# Editing a minibinder against a Persicobacter cyclic nucleotide-binding domain-containing protein

Our target comes from a cyclic nucleotide-binding domain-containing protein of Persicobacter: MKSLFKKPYDPEDIVLFDFLQNCPLLSELTYQELSEIKPLLYEREFQMDEAVYFRNDPSQVLYIIKSGEVTMSIDIEGNFEELGRLGPFSAFGKNAILPNTTRTHNAVTTSKSAEIYAISGGSLQDLFEKNPEIENKMLRSLSIYYNDYMKRLFQAYKKSKAFFELKEVYQ

Our starting design is a minibinder of 65 residues: MSRRVKLVIEEGKAYAVVFDENGDPDPDIVIYEVEQDEDGRYYIQVSPEHRFYFNPERGRLRRAR

A model of the two together, with the target as the first chain:
Amino acid sequence: MKSLFKKPYDPEDIVLFDFLQNCPLLSELTYQELSEIKPLLYEREFQMDEAVYFRNDPSQVLYIIKSGEVTMSIDIEGNFEELGRLGPFSAFGKNAILPNTTRTHNAVTTSKSAEIYAISGGSLQDLFEKNPEIENKMLRSLSIYYNDYMKRLFQAYKKSKAFFELKEVYQ
Amino acid sequence: MSRRVKLVIEEGKAYAVVFDENGDPDPDIVIYEVEQDEDGRYYIQVSPEHRFYFNPERGRLRRAR
């Protein structure tokens, strides 16, 4: 009868779990499931113009922004083309959830400082083996994100002069 | 916790080794080949016009401004 009188979560844990539930990737997880995520989290601090990762690096860590701003970019012919700016509650490097992936874009800090939660892909794989329901929920959220992202890309291409490239990719 | 960047010399080539160090858990390590500029600063050439520098004493890889 170990769980008959379940101990309430500490106030700091509730704050963390509420924060994590605002991240779409983790929004379907319960407090109990987030309590299994918590020991895997570590925090990193980045400063203005500090790189988190570059495109084509191995994708080994999932990041979640606690505070600050990180800008996604891709290098095109010597220029950094900005893809978007992410703030608190945003996850980035999400393909680290999948095995054997690489970074699809650069991530560079563009606030004075950024505090970022990090989870290694290896730790996530170990957790998924122990609790497949967490994997199910996180992969569902990731699939929804990719579906929405693909829709936005198609809309952008419909407005673009680069129509030929979409046809080659899709087929 | 701070990311650490260490300089490693191997077979005449310089590398930046990037890892997260807090004693435990396992850091994820990324390794970049680096160069030095005229002032002796270490950098990674990310694109023809963009360099990211690191200071081995501070352990950060930062864009030049």

Now, the site. The target offers a nonpolar patch made of Ala51, Phe54, Phe80 and Val108, which the binder covers with Tyr32, Val46, Phe52 and Leu61. Beside it, the target's acidic Glu45, Asp49 and Glu50 face arginines in and around the binder's last strand. The binder's N-terminus lies by target Tyr42 and Arg44, and one of its loops meets target Gly78.

Every structure and binding change here comes from a model's prediction, and none is measured. We compare each mutant with the best design so far, which we call the reference.

## R62V

The R62V mutant shows improved predicted binding. In the binder's last strand, Arg62 hydrogen bonds to target Gln47 and rests against Asp49 and Glu50, while valine keeps only the Asp49 contact. The binder's N-terminus also loses contacts, but its Ile44 now reaches target Phe54, and its Arg58 forms a salt bridge with target Glu45. Valine suits a strand, and it may help these other residues settle into place. This becomes our reference.

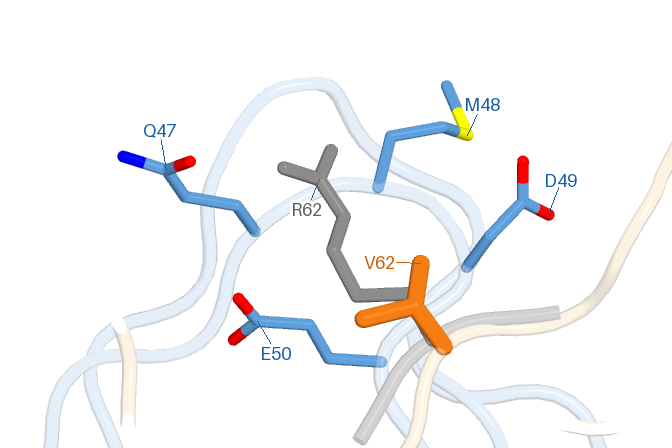
R62V beside target Gln47, Asp49 and Glu50, with the old side chain in gray, the new one in orange and the target's residues in blue. Dashes in these pictures mark polar contacts in a single prediction; only those that persist from model to model count as bonds in the text.

## R3S/H50V

With R3S/H50V applied, binding is predicted to be enhanced. Binder Arg3 sits close to target Arg44, one positive charge beside another, and serine keeps the contact without the repulsion. At binder strand position 50, valine replaces histidine against target Phe80, giving that ring a more hydrophobic neighbor. Either edit could account for the gain, and we carry both forward.

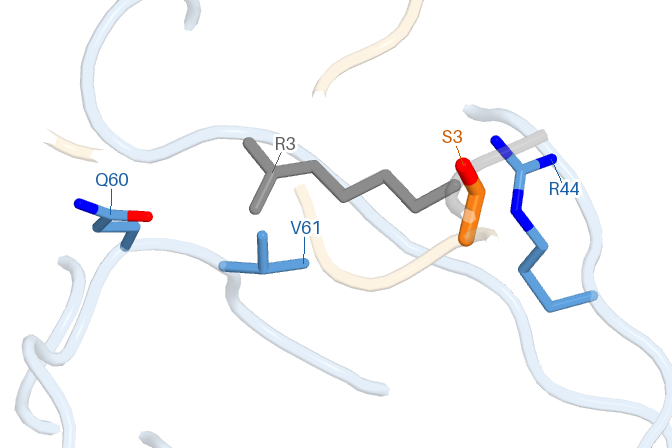
R3S with target Arg44, Gln60 and Val61.

## V50H/L61V

The computed binding verdict on V50H/L61V is much worse. The restored histidine hydrogen bonds to the backbone of target Gly78, and binder Val61 keeps leucine's contacts with target Ala51 and Phe54. Elsewhere, binder Ile44 leaves target Phe54, and binder Arg63 trades target Phe80 for a salt bridge with Asp49. Poorer coverage of the two rings may outweigh the new polar bonds, though we cannot blame either edit alone. We keep neither.

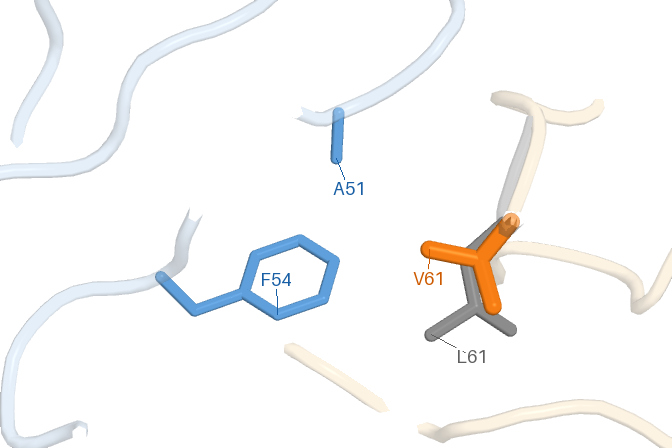
L61V next to target Ala51 and Phe54.

## E49R

When introduced into this binder, E49R has essentially no effect on predicted binding. Glu49, in a binder loop, has no lasting contact with the target. Arginine lies against target Gly78 and forms hydrogen bonds with the backbone of Glu77 and Gly78, while binder Val30 loses touch with target Pro58. New bonds need not add up to a better interface, and the reference stays.

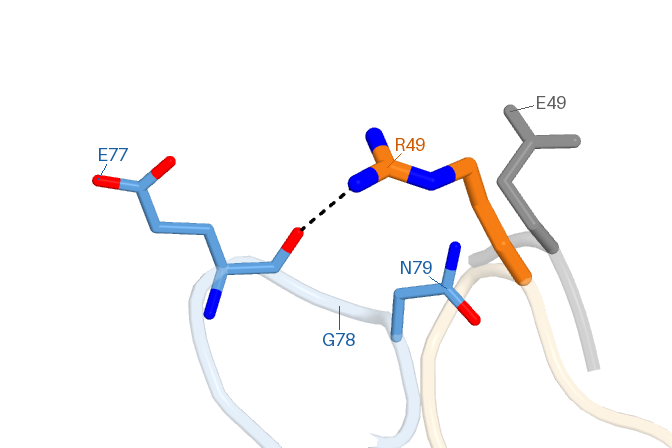
E49R alongside target Glu77, Gly78 and Asn79.

## S3E

Bearing the S3E substitution, the binder is expected to bind with about the same strength. You might picture the glutamate pairing with target Arg44, but in this model it loses serine's contact with that residue and finds no stable partner. An opposite charge nearby does not guarantee a salt bridge. We stay with serine.

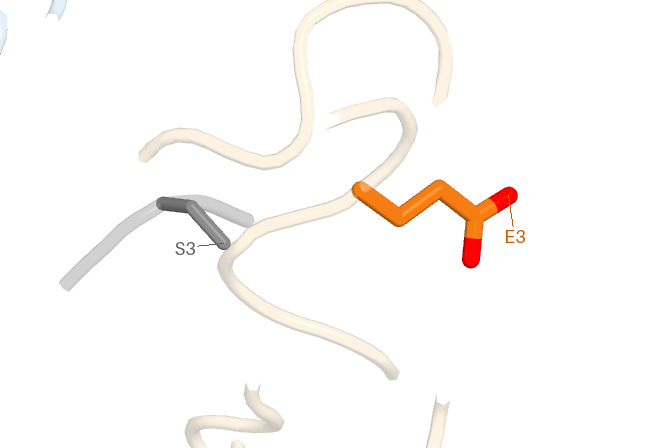
S3E, with the old binder laid onto the new pose and no target residue near enough to draw.

## S3D/S47G

The S3D/S47G mutant shows roughly unchanged predicted binding. Binder Asp3 does form a salt bridge with target Arg44. Meanwhile, glycine at binder strand position 47 gives up serine's faint contacts with target Asp75 and the stretch from Gly78 to Phe80. The two effects may cancel, or both may be small. Neither edit goes forward.

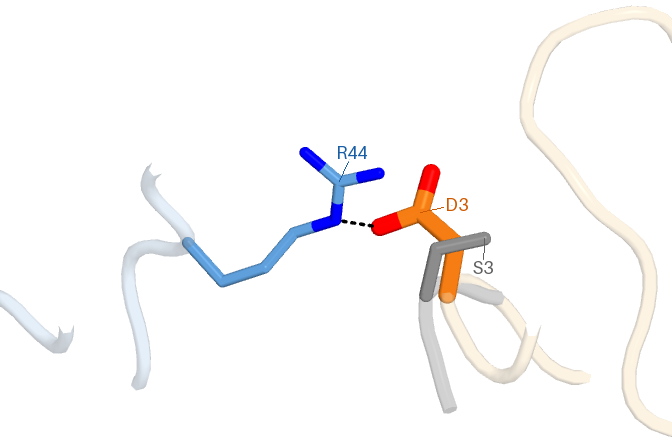
S3D with target Arg44.

## D28L/R58L

With D28L/R58L applied, predicted binding is sharply reduced. In the reference, the backbone of binder Asp28 hydrogen bonds to target Gln60, and binder Arg58 pairs with target Glu45 and Glu50. The model cannot place this mutant reliably, so we have no new contacts to read. Putting leucines in two loops that face polar surface plausibly costs charge pairing and offers little in return. The reference stands.

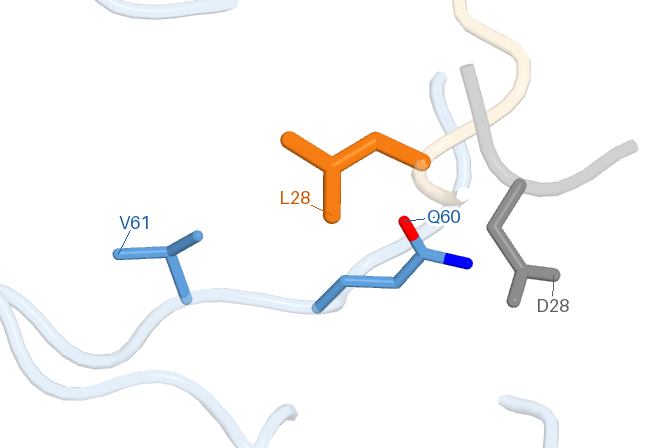
D28L near target Gln60 and Val61.

## F52M

For F52M, the modelled binding verdict is far worse. From its strand, binder Phe52 touches target Ala51, Phe54, Phe80 and Val108. Methionine retains Ala51 and Phe54 but loses the rest. Because this is a single edit, the lesson is fairly direct: hydrophobicity alone seems insufficient, and the broad, rigid ring is probably what spans the patch. We keep phenylalanine.

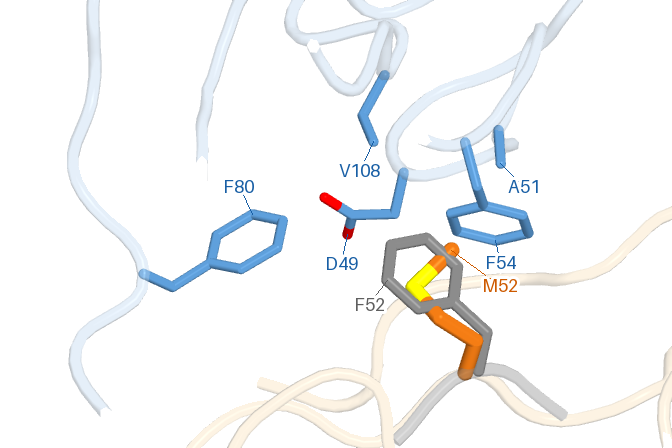
F52M among target Ala51, Phe54, Phe80 and Val108.

## F52E/R58K

Introducing F52E/R58K severely impairs predicted binding, and no dependable arrangement of the complex emerges. Glutamate would put a charge where binder Phe52 covers the nonpolar patch. Lysine preserves the charge of binder Arg58, though perhaps not its ability to bridge target Glu45 and Glu50. After F52M, we suspect the missing ring, but this pair does not isolate it. Both edits are dropped.

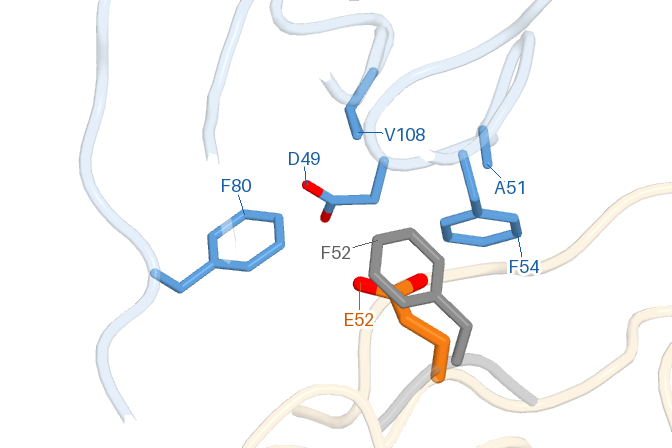
F52E laid onto the earlier design's pose, with target Ala51, Phe54, Phe80 and Val108.

## V5L/E49R

Bearing V5L/E49R, the binder is predicted to bind more strongly. Binder Arg49 makes the same contacts with target Glu77 and Gly78 that we saw before. Position 5, in the binder's first strand, stays off the interface with either side chain. Since E49R alone is neutral on this same reference, Leu5 appears to matter, by itself or together with Arg49. It may adjust the binder's own packing, because binder Asp24 and Pro25 now reach target Tyr42. Both edits enter the reference.

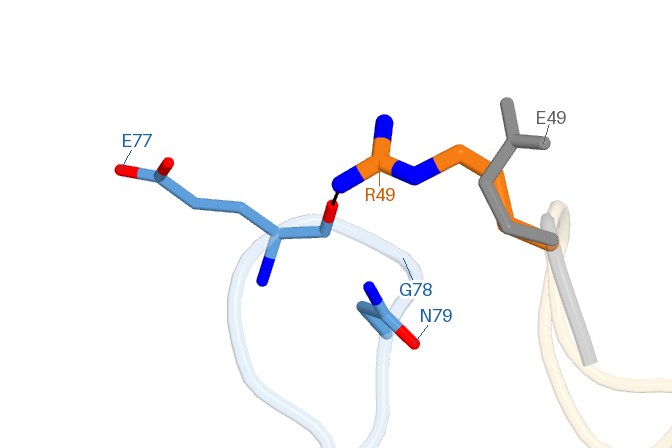
E49R with target Glu77, Gly78 and Asn79.

## V30T/R63T

The V30T/R63T mutant shows greatly reduced predicted binding. Binder Val30, in a loop, rests on target Asp57 and Pro58, and the more polar threonine loses the proline. Binder Thr63 keeps the backbone hydrogen bond to target Asp49 but falls short of Phe80. The recently gained contacts with target Tyr42 disappear too. Lost packing is a reasonable explanation, although we cannot divide it between the edits. We take neither.

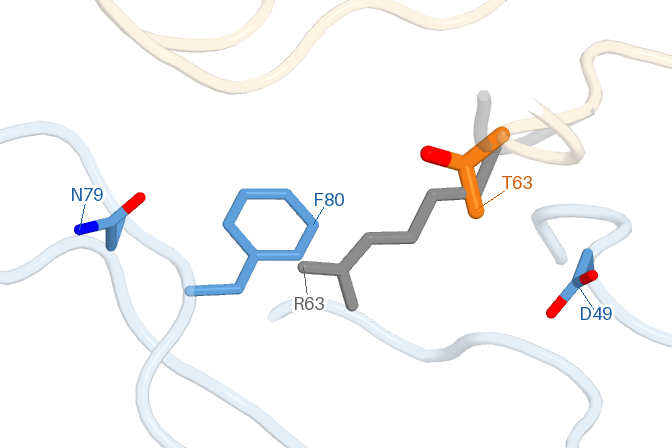
R63T with target Asp49, Asn79 and Phe80.

## S3E/I29G

With S3E/I29G applied, modelled binding is enhanced. Where binder Ser3 only grazes target Arg44, Glu3 now forms a salt bridge with it and hydrogen bonds to target Tyr42 and Tyr63. Binder Asp24 and Pro25 let go of that Tyr42. Binder loop position 29 has only glancing contact before and after.

Why does glutamate engage this time? Gly29 may give the loop room to rearrange, but V5L/E49R is also new since we first saw S3E, so the cause remains open. This mutant becomes the reference.

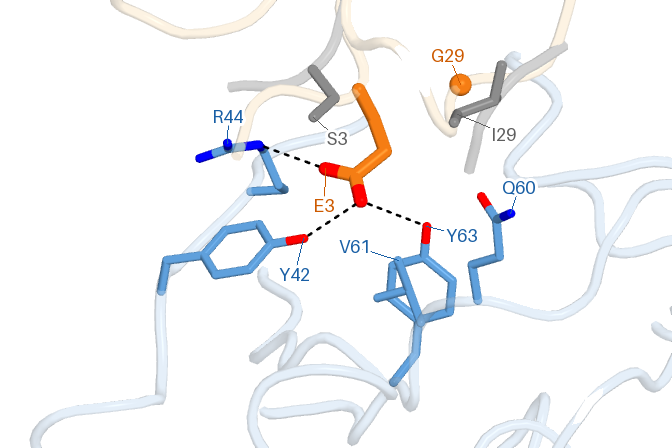
S3E/I29G with target Tyr42, Arg44, Gln60, Val61 and Tyr63.

## D24N/I44K

The predicted binding verdict on D24N/I44K is steady. Binder loop position 24 has no persistent target partner as either aspartate or asparagine. At binder strand position 44, lysine touches target Phe54 as isoleucine does, presumably through the hydrocarbon part of its side chain. We leave the reference as it is.

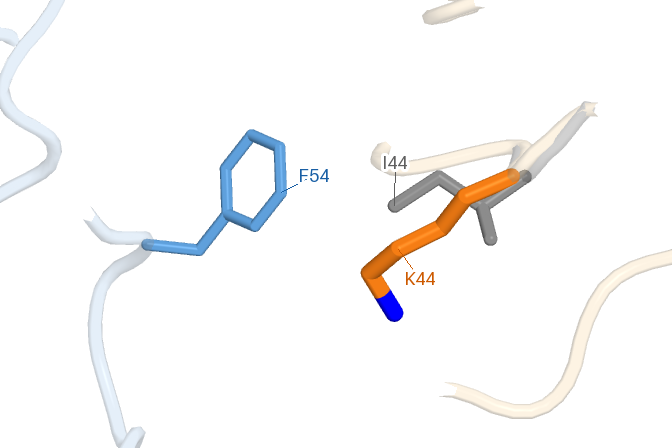
I44K beside target Phe54.

## Y32W/L61V

When introduced together, Y32W/L61V greatly impairs computed binding. In the reference, binder Tyr32 lies against target Phe54 and hydrogen bonds to Asp57, while binder Leu61 pairs its backbone with target Ala51. The mutant's placement is too uncertain to interpret. Tryptophan is bulkier and lacks tyrosine's hydroxyl, which could spoil that fit. But L61V has now appeared in two heavily penalized pairs, so it is a suspect as well. Neither is retained.

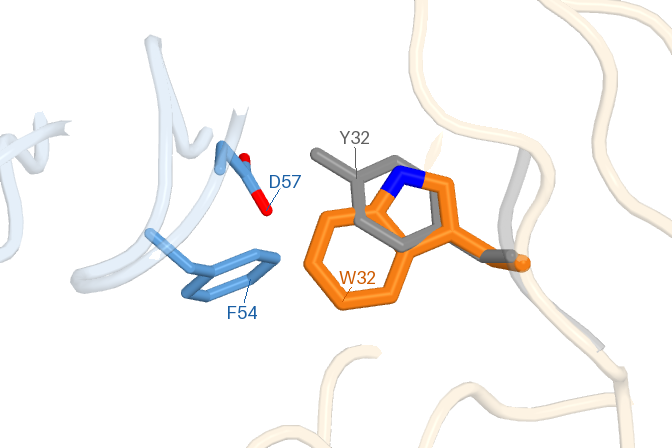
Y32W laid onto the earlier design's pose, with target Phe54 and Asp57.

## E3L

Bearing E3L, the binder is expected to bind less strongly. Leucine still touches target Tyr42 and Arg44, but it cannot make glutamate's salt bridge or its hydrogen bonds to the tyrosines. Other contacts shift: binder Arg60 gains a salt bridge to target Glu45, and binder Ile44 leaves target Phe54. In this setting, position 3 seems to earn its place through polar chemistry. Glu3 stays.

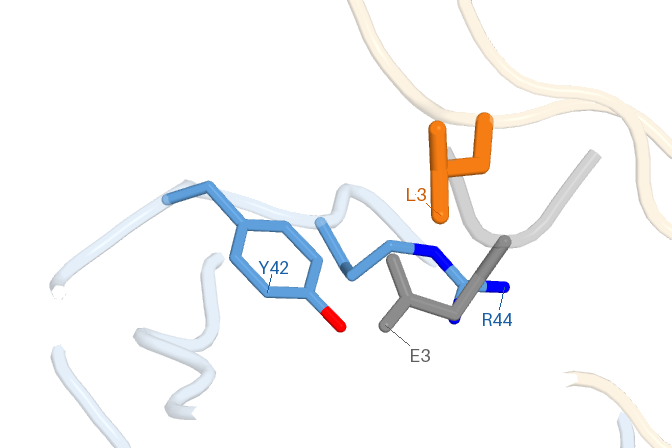
E3L with target Tyr42 and Arg44, the old binder laid onto the new pose.

## I44K

The I44K mutant shows essentially unchanged predicted binding. Lysine again preserves isoleucine's contact with target Phe54, and the binder's N-terminus picks up contacts with target Tyr42 and Phe46 to no clear benefit. Position 44 probably sits at the rim of the patch, where a charged tip can reach water. We keep isoleucine.

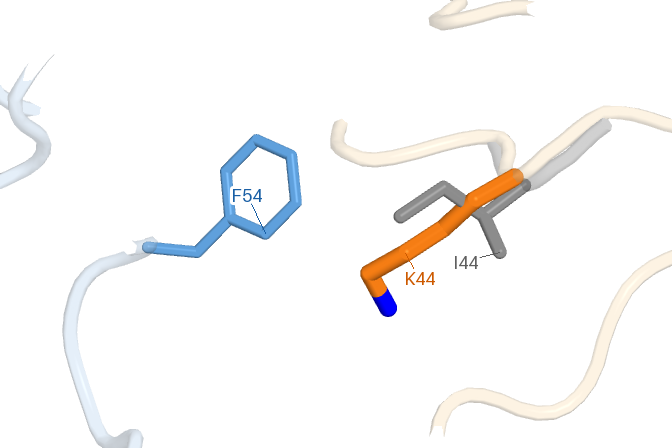
I44K with target Phe54.

## R60Y/R65Y

With R60Y/R65Y applied, binding is predicted to fall steeply. Binder Arg60, in the last strand, forms a salt bridge with target Glu50, and the binder's terminal Arg65 forms one with target Asp49. The model finds no convincing way to seat the tyrosine mutant. Removing two positive charges opposite an acidic surface is the likely problem, though their separate shares are unknown. Both arginines remain.

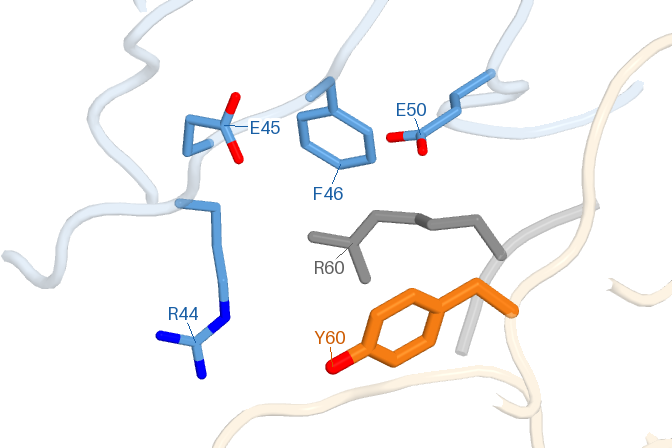
R60Y laid onto the earlier design's pose, with target Arg44, Glu45, Phe46 and Glu50.

## V18A/R63L

For V18A/R63L, the computed binding verdict is about the same. Binder strand position 18 is off the interface either way. Binder Leu63 keeps arginine's backbone hydrogen bond to target Asp49 and loses its contact with Phe80. That contact therefore looks dispensable here, so the V30T/R63T penalty may owe more to position 30, or to threonine in particular. The reference is unchanged.

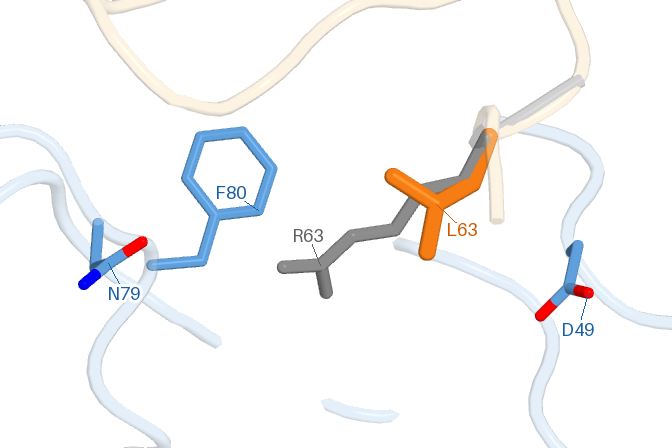
R63L with target Asp49, Asn79 and Phe80.

## The resulting design and what the target wants

Our best design is the reference reached with S3E/I29G: MSERLKLVIEEGKAYAVVFDENGDPDPDGVIYEVEQDEDGRYYIQVSPRVRFYFNPERGRLVRAR

Relative to the start, it carries R3E/V5L/I29G/E49R/H50V/R62V. Its predicted binding is far better, and its interface is modelled with confidence.

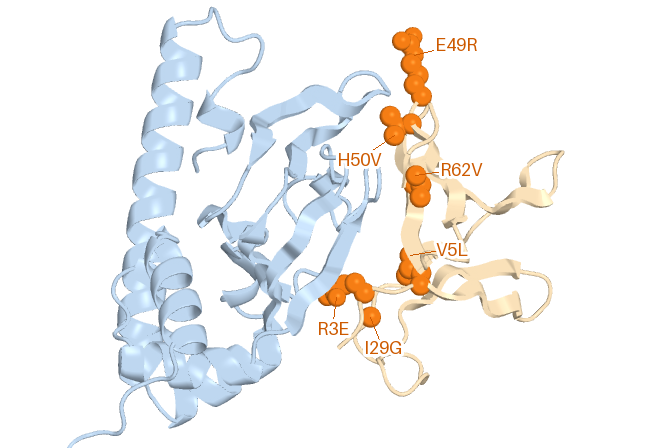
The whole final complex, with the target in pale blue, the binder in pale orange and the side chains that differ from the start as orange spheres.

The predictions favor a binder that covers target Phe54 and Phe80. The clearest need is a phenylalanine at binder position 52, surrounded here by Tyr32, Val46 and Val50, while position 44 accepts isoleucine or lysine.

Around that center, they favor complementary charges. Binder arginines at 58, 60 and 65 meet the acidic group of target Glu45, Asp49 and Glu50, and the backbones of binder positions 61 and 63 pair with target Ala51 and Asp49. A glutamate at binder position 3 helps when it can reach target Tyr42, Arg44 and Tyr63. Valine is preferred to arginine at binder position 62, and the binder's Leu5 and Gly29 may contribute indirectly.

They argue against replacing the ring at binder position 52 or trading an engaged Glu3 for leucine. With less certainty, because the edits come in pairs, they also discourage removing the arginines that pair with the target's acids, enlarging binder Tyr32, shortening binder Leu61 or making binder Val30 polar.